# Nanobody variants against a Collinsella UTRA domain-containing protein

The target was a UTRA domain-containing protein from Collinsella, and the sequence used may represent just one of its domains.

Target sequence: MARRRGFTPRTECAVCEQIEADDELSDVSGFPAGSLLTHILRVRYADGKAVGTDESYYLAERVPGLTPEVVNRSVYAYLEGELGMRIVTSKRTITVEGVNDADKANLDLAGYNALAVVRGNAFDAEGIMVEYTETRQIPGFFSLYETAIRPTR

The starting binder was a 121-residue nanobody (VHH): QVQLQESGGGLVQAGGSLRLSCAASGRTSSIYQMGWFRQAPGTEREFVAAIYPSTESTYYADSVKGRFTISIDKAKNTVYLQMNSLKPEDTAVYYCAARAHSLTPSGGMYWGQGTQVTVSS

Folding the sequences together gives this model.
């Protein structure tokens, strides 16, 4: 897919609701079963095409007040600015995975049969997990940059 | 533990209209996305339309945009697919699908049994 100059990204909140974690979500996310979570699904657009999804779960008792309006502006600005929360640990796993039926329902795949997938957990200053995320996106919209520093004497 | 029951398929002439229904039962409170896929003989199952009940946001495949409309009756846990200006290439088995919190986030879906739509020229 050719990279477009000057495109304007847009993110739309498709799901914002509170749920109770069942056993399956507990196994995938690491939240205890029965946890009250806020489930958020955002679809990212580039020039009117859906190019990625951000699926997030927040521990409702630690992250109150998540609404589509807050989510559409910036979740992390809300966490840090409005809630005074400090995220001190973040764990991420990055994979390339085959396209599934949910991806076909959510994205303009443009013939891609695989996506970049990032799964992550974030923890507050008390060591409480407050966020689980899964981001899925077509290959043209994912980059990982890393600088590794080898210790010297 | 979600069951999906489609209805409304049948034979219709090109240019005609048809309305499909899909009633969800079981643990329906866990459903956060419902939609329709279709499969013609010799082809892969392809996406048609989806709706997110909480926001009622909708999404359509390019091939049906402007002709098909998905809607939901939340009280009945039933989604509808209004299909207008039907073409012979719309001939397929149409499957209702649902995504629920009780499945892994990475792609589990509940499926209906399918309903045949045949568009004659």
């Amino acid at each position: 897919m050719a990279r477009r100059r000057g495109f304007t990204p847009r993110t739309e909140c498709a799901v914002c609701e509170q749920i109770e974690a069942d056993d399956e979500l507990s196994d995938v996310s690491g939240f205890p079963a029965g946890s009250l979570l806020t489930h958020i699904l955002r679809v990212r657009y580039a020039d009117g095409k859906a190019v990625g999804t951000d699926e997030s779960y927040y521990l409702a008792e630690r992250v109150p007040g998540l609404t589509p309006e807050v989510v559409n502006r910036s979740v992390y600005a809300y966490l840090e600015g409005e809630l005074g929360m400090r995220i001190v640990t973040s764990k991420r796993t990055i994979t390339v995975e085959g396209v599934n039926d949910a991806d076909k329902a959510n994205l303009d795949l443009a013939g891609y049969n695989a996506l970049a997938v990032v799964r992550g957990n974030a923890f507050d200053a008390e060591g409480i997990m407050v966020e689980y995320t899964e981001t899925r996106q077509i290959p043209g919209f994912f980059s990982l940059y890393e600088t590794a520093i080898r210790p010297t004497r | 533990q979600v069951q999906l029951q489609e209805s409304g398929g049948g034979l219709v002439q090109a240019g005609g209209s048809l309305r499909l229904s899909c009633a969800a039962s079981g643990r329906t409170s866990s459903i956060y996305q419902m939609g329709w896929f279709r499969q013609a003989p010799g082809t892969e199952r392809e996406f048609v339309a989806a709706i997110y009940p909480s926001t009622e946001s909708t999404y359509y495949a390019d091939s049906v945009k402007g002709r098909f409309t998905i809607s939901i009756d939340k009280a009945k846990n039933t989604v509808y697919l209004q299909m207008n200006s039907l073409k012979p290439e719309d001939t397929a088995v149409y499957y209702c699908a649902a995504r629920a919190h009780s499945l892994t986030p990475s792609g589990g879906m509940y499926w209906g049994q399918g309903t045949q739509v045949t568009v004659s020229s």

The site spanned strand residues of the target, including Glu12 to Glu17, Ile19, His39, Leu41 and Glu55, and helical residues around Glu24 to Val28 and Asp101 to Asn106. Numbering runs sequentially along each chain and follows no antibody scheme.

All structures and binding effects described here were computed, and none was measured. Each variant was built on, and compared with, the best design up to that point, called the parent sequence.

## H101R and S106H

Together, H101R and S106H left the nanobody a far weaker predicted binder. In the parent sequence, His101 of CDR3 hydrogen-bonded to the target's Glu17 and rested against its Ile19 and His39. Ser106, in the same loop, made a backbone hydrogen bond to target Asn100.

The variant could not be placed reliably on the target. Arginine might seem a natural partner for glutamate, but it is longer than histidine and may not have fitted there. Either change could have been responsible, and neither was kept.

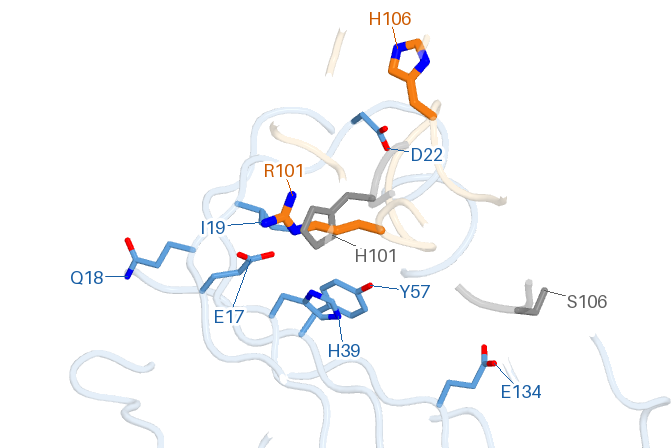
H101R and S106H near target Glu17, Ile19 and His39, with the variant laid onto the earlier pose, old side chains in gray, new ones in orange and target residues in blue. Each close-up shows one of several predicted models, with close polar atoms joined by dashes; the text counts only contacts that most of the models share.

## H101L

As a variant of the parent sequence, H101L was predicted to bind far more weakly. It too yielded no dependable model of the complex. Leucine could in principle cover target Ile19, but it lacks a flat ring and cannot hydrogen-bond to target Glu17. This single change suggested that the position needed histidine's combination of shape and polarity, and His101 stayed.

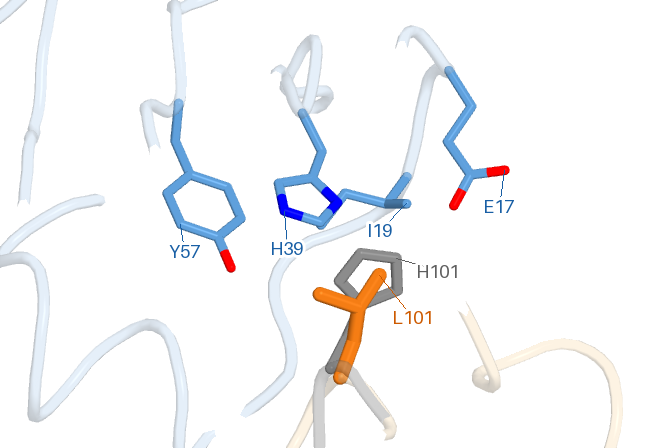
H101L with target Glu17, Ile19, His39 and Tyr57.

## M109F

M109F came out as an upgrade to predicted binding. Met109 in CDR3 had touched the target's Ala102, whereas phenylalanine lay against both Ala102 and the neighboring Asp101. A broad, rigid ring probably covered this helical surface better than a flexible methionine did. The change entered the parent sequence.

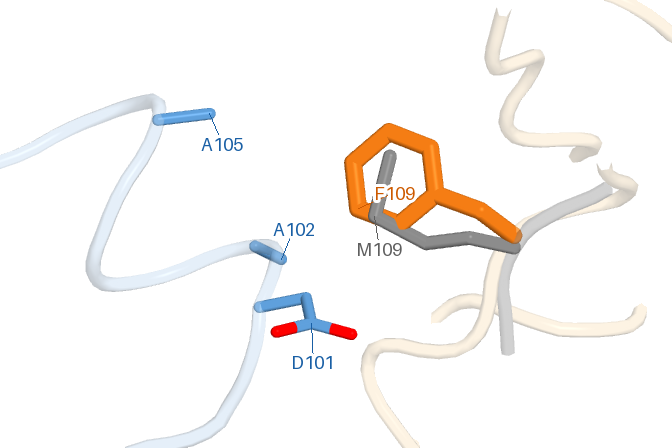
M109F with target Asp101, Ala102 and Ala105.

## R27S and F109Y

For R27S with F109Y, the predicted call was no real difference. Position 27 in CDR1 had no lasting target contact as either residue. The binder's Tyr109 covered target Asp101 and Ala102 as phenylalanine had, with no evident use for its hydroxyl.

Elsewhere, framework Arg45 gained a salt bridge to target Asp101, while the binder's Pro105 lost contact with target Val28. Either aromatic ring appeared acceptable at 109, and the parent sequence was retained.

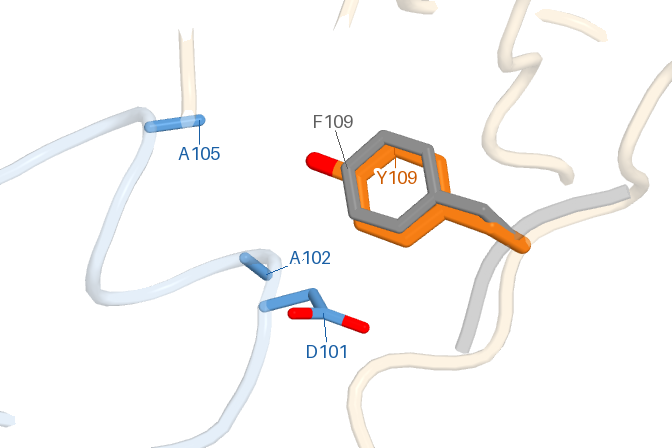
F109Y with target Asp101, Ala102 and Ala105.

## G107S

G107S left the nanobody a weaker binder in the prediction. Gly107 in CDR3 had grazed the target's Asn100, Asp101 and Ala102, and serine brushed only Asn100. The binder's Thr104 gained contact with target Glu24, but this did not compensate. Glycine permits close approaches and backbone angles that other residues resist, so even a small side chain may have disturbed the loop. Gly107 was kept.

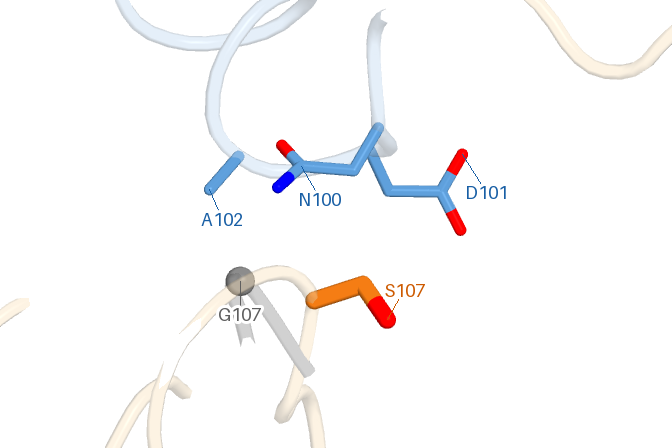
G107S with target Asn100, Asp101 and Ala102.

## S57L and P105R

The variant carrying S57L and P105R was a stronger predicted binder than the parent sequence. Ser57 in CDR2 had only skimmed target Glu12, Cys13 and Ala14, whereas leucine settled against Glu12 and Ala14. In CDR3, Pro105 had touched target Val28, but arginine found no steady partner in this model. The salt bridge from framework Arg45 to target Asp101 appeared again.

Leucine's fuller coverage of the strand was a plausible source of the gain, although neither change was tested alone. Both were carried forward.

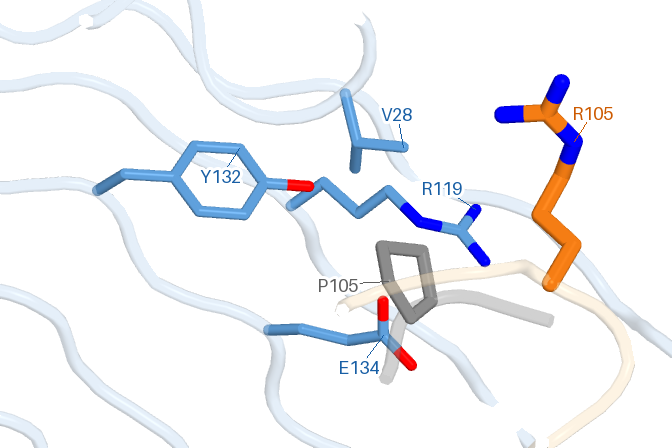
P105R with target Val28, Arg119, Tyr132 and Glu134.

## Y32R and G107D

Y32R with G107D amounted to a downgrade in predicted binding. Tyr32 in CDR1 had lain against target Val15 and His39 and hydrogen-bonded to Glu55. Arginine still touched His39 but turned to target Glu17, forming a salt bridge. Meanwhile, the binder's His101 lost its hydrogen bond to Glu17 and its contacts with His39. In CDR3, Asp107 lost glycine's light contacts with target Asn100 and Ala102.

Arginine may have competed with His101, so that a new salt bridge displaced existing interactions. Replacing Gly107 had already been costly, however, and the two effects could not be separated. Both changes were dropped.

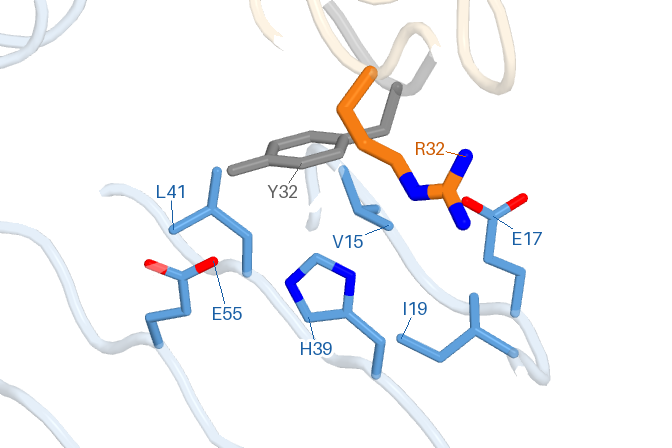
Y32R with target Val15, Glu17, Ile19, His39, Leu41 and Glu55.

## T104S

The call on T104S was essentially unchanged predicted binding. Thr104 in CDR3 had leaned on target Glu24, and serine, lacking the methyl group, made no steady contact. That contact apparently contributed little, and the parent sequence stood.

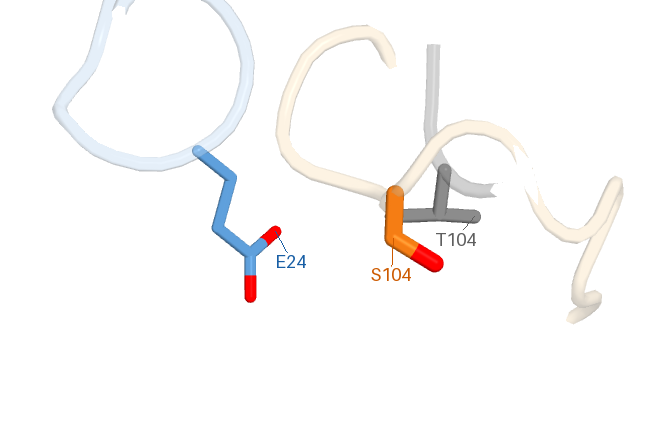
T104S with target Glu24.

## Y52G

Y52G left a far weaker predicted binder. Tyr52 in CDR2 had bridged two parts of the target, contacting Ala14, Val15 and Leu41 on the strands while hydrogen-bonding to Asn106 on the helix. With glycine, no trustworthy binding position emerged. Removing the side chain probably emptied a central hydrophobic contact and may also have loosened the loop. Tyr52 remained.

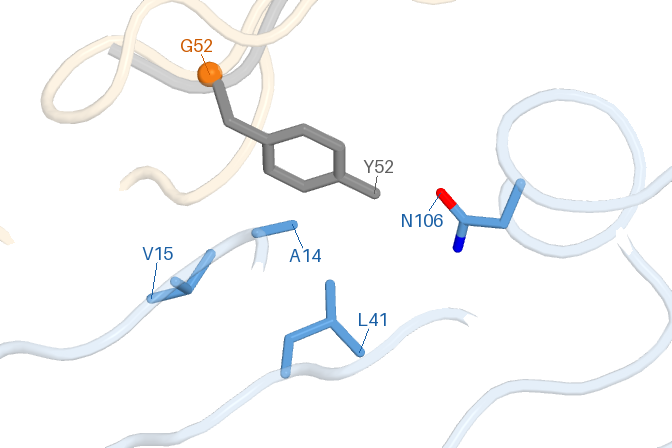
Y52G with target Ala14, Val15, Leu41 and Asn106, the variant laid onto the earlier pose.

## Y32R, Y52H, S54I and L57M

Relative to the parent sequence, the combination of Y32R, Y52H, S54I and L57M was expected to bind far more weakly. Its placement was too uncertain to assign new contacts.

The changes replaced both binder tyrosines that touched target Val15, along with Leu57, which covered target Glu12 and Ala14. They also put a bulky isoleucine where Ser54 had skirted the target strand from Ala14 to Glu17. Histidine at 52 is smaller and more polar than tyrosine and may have filled the space poorly, but no single change could be blamed. None was kept.

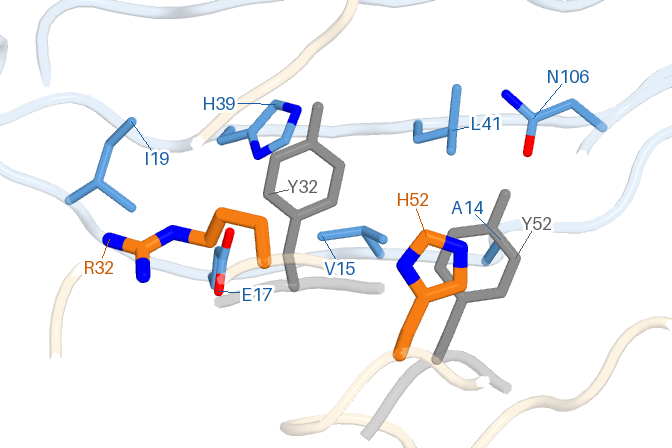
Y32R and Y52H with target Ala14, Val15, Glu17, Ile19, His39, Leu41 and Asn106.

## Y32F and Q33A

Y32F with Q33A was a roughly neutral change for predicted binding. Phe32 kept the ring contacts with target Val15 and His39 but gave up the hydrogen bond to Glu55. Ala33, also in CDR1, lost glutamine's hydrogen bond to target Asn106. The binder's Thr104 picked up a contact with target Leu25.

Both hydrogen bonds seemed dispensable, perhaps because such bonds often do little more than replace those made with water. The parent sequence was unchanged.

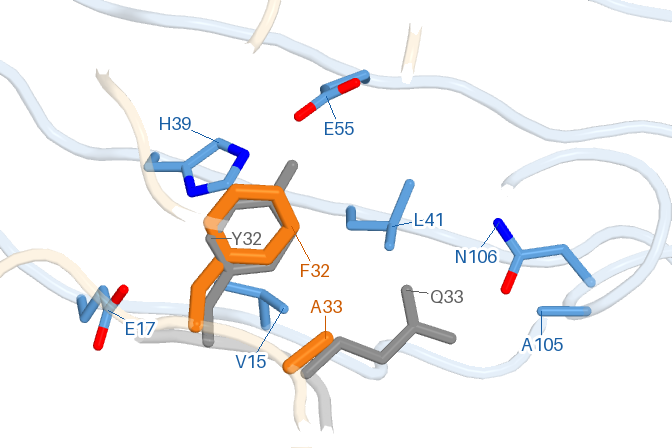
Y32F and Q33A with target Val15, Glu17, His39, Leu41, Glu55, Ala105 and Asn106.

## L103M

For L103M, the prediction was about the same binding. Leu103 in CDR3 had no persistent target contact, and methionine only just reached target Glu24. Exchanging hydrophobic side chains at this peripheral position seemed to matter little, and leucine stayed.

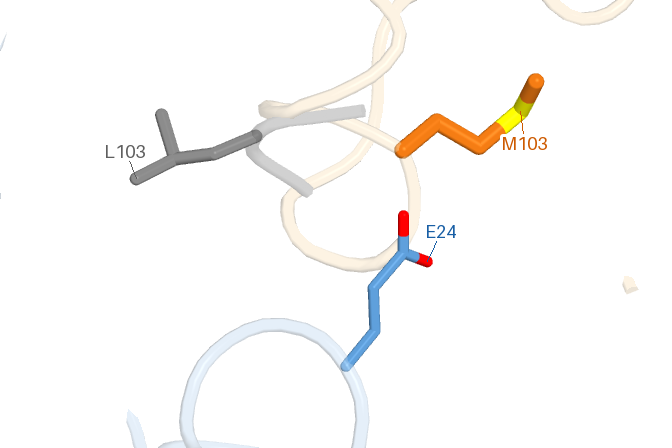
L103M with target Glu24, the old binder laid onto the new pose.

## Q33D

Q33D left the nanobody a far weaker binder in the model. Aspartate lost Gln33's hydrogen bond to target Asn106 and made no stable contact of its own. The loss came despite new contacts from the binder's Ser54 to target Cys16 and Glu17, and a hydrogen bond from its Tyr59 to Asn106.

Alanine had given up the same bond without apparent harm when paired with Y32F. The likelier problem was therefore an unpartnered negative charge facing a site rich in acidic residues. The change was discarded.

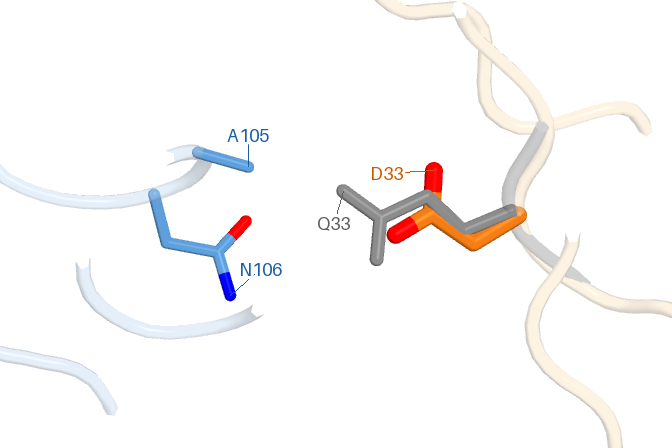
Q33D with target Ala105 and Asn106.

## Y32F, Q33A, A100S and T104S

With Y32F, Q33A, A100S and T104S combined, the variant was a stronger predicted binder than the parent sequence. Of tyrosine's target partners, Phe32 kept only His39. Ala33 and Ser104 shed their predecessors' contacts with target Asn106 and Glu24, respectively, and CDR3 position 100 had no steady contact before or after.

The gains lay in CDR2, where Ser54 hydrogen-bonded to the backbone of target Cys16 and touched Glu17, and Thr55 reached target Val15. The binder lost the salt bridge from Arg45 to target Asp101 and the hydrogen bond from His101 to target His39.

These contacts did not clearly explain the result, since Ser54 had made the same gains with Q33D. A100S was the only new change and may have influenced the loop's shape, but it was never tested alone. All four entered the parent sequence.

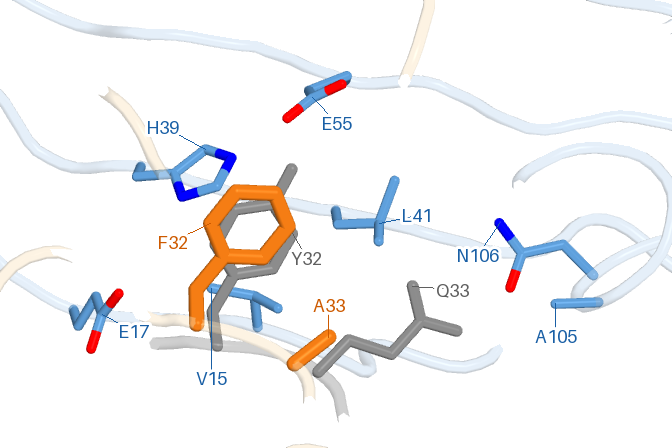
Y32F and Q33A with target Val15, Glu17, His39, Leu41, Glu55, Ala105 and Asn106.

## R99P and L103K

R99P with L103K was a large downgrade to predicted binding. Arg99 in CDR3 had formed a salt bridge with target Glu55 and lain against Ala102, and proline did neither. Lys103 only grazed target Glu24, where leucine had made no steady contact. The binder's Phe32 regained target Val15, but its Ser54 lost contact with target Glu17 and its Ser102 lost a hydrogen bond to target Asp22.

Losing the salt bridge and constraining the base of CDR3 with proline seemed the likeliest causes, although lysine may have contributed. Neither change was retained.

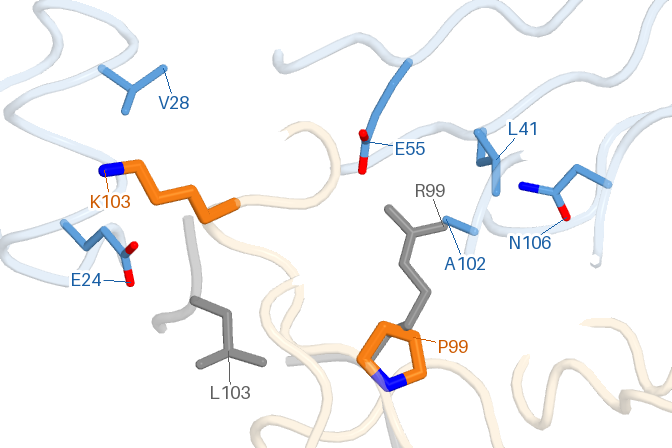
R99P and L103K with target Glu24, Val28, Leu41, Glu55, Ala102 and Asn106.

## F32Y, T55V, S104T and R105P

For F32Y, T55V, S104T and R105P together, the predicted call was much worse. No reliable complex was obtained. In the parent sequence, Phe32 touched target His39, Ser104 had no steady partner, and Arg105 had come to rest on target Val28, near the like-charged Arg119. Those three positions reverted to their starting residues.

Thr55 in CDR2 had touched target Ala14 and Val15 and hydrogen-bonded to the Ala14 backbone. Valine has a similar shape but no hydroxyl, which made T55V the leading suspect, though the reversions might also have mattered in this background. The parent sequence was kept.

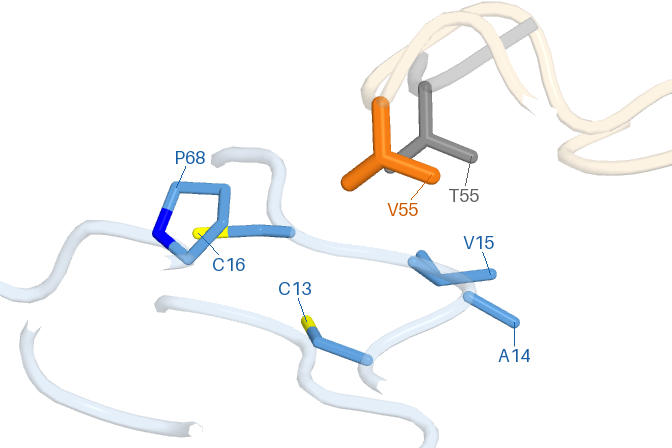
T55V with target Cys13, Ala14, Val15, Cys16 and Pro68.

## The final design and what the target favored

The best design overall carried Y32F, Q33A, S57L, A100S, T104S, P105R and M109F. It was predicted to bind far better than the starting nanobody, with a confidently modelled interface.

Final sequence: QVQLQESGGGLVQAGGSLRLSCAASGRTSSIFAMGWFRQAPGTEREFVAAIYPSTELTYYADSVKGRFTISIDKAKNTVYLQMNSLKPEDTAVYYCAARSHSLSRSGGFYWGQGTQVTVSS

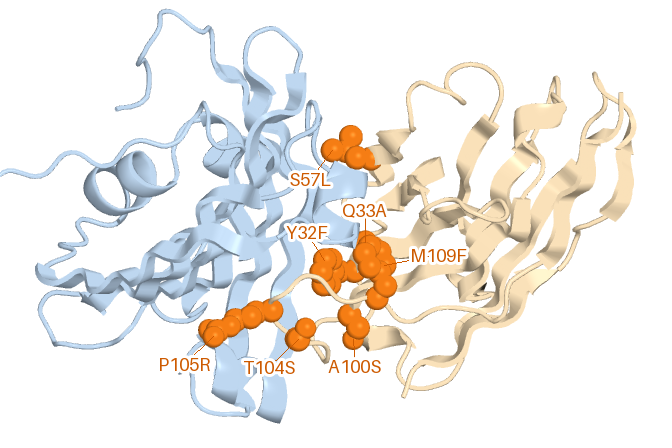
The whole final complex, with the target in pale blue, the binder in pale orange and side chains that differ from the start as orange spheres.

The predictions favored two binder residues most clearly: tyrosine at 52, spanning target Ala14, Val15, Leu41 and Asn106, and histidine at 101, meeting target Glu17, Ile19 and His39. Evidence from combined changes also supported arginine at 99 opposite target Glu55, and threonine at 55 for its hydrogen bond to the target backbone.

Around these, the models favored an aromatic ring at binder position 109 over target Asp101 and Ala102, glycine at 107, and probably leucine at 57 and an aromatic residue at 32. Framework Phe37, Phe47 and Trp111 covered the target helix from Asp101 to Ala105, and the binder's Glu44 paired with target Lys104, but none of these was varied. Binder positions 27, 103 and 104 tolerated the changes that left predicted binding level.

The predictions argued against aspartate at binder position 33, a side chain at 107, and replacing Tyr52 or His101. With less certainty, they also disfavored arginine at 32, proline at 99 and valine at 55. Despite the site's acidic residues, adding positive charge was no dependable route to better predicted binding, and the favored designs kept the central side chains while extending nonpolar contact around them.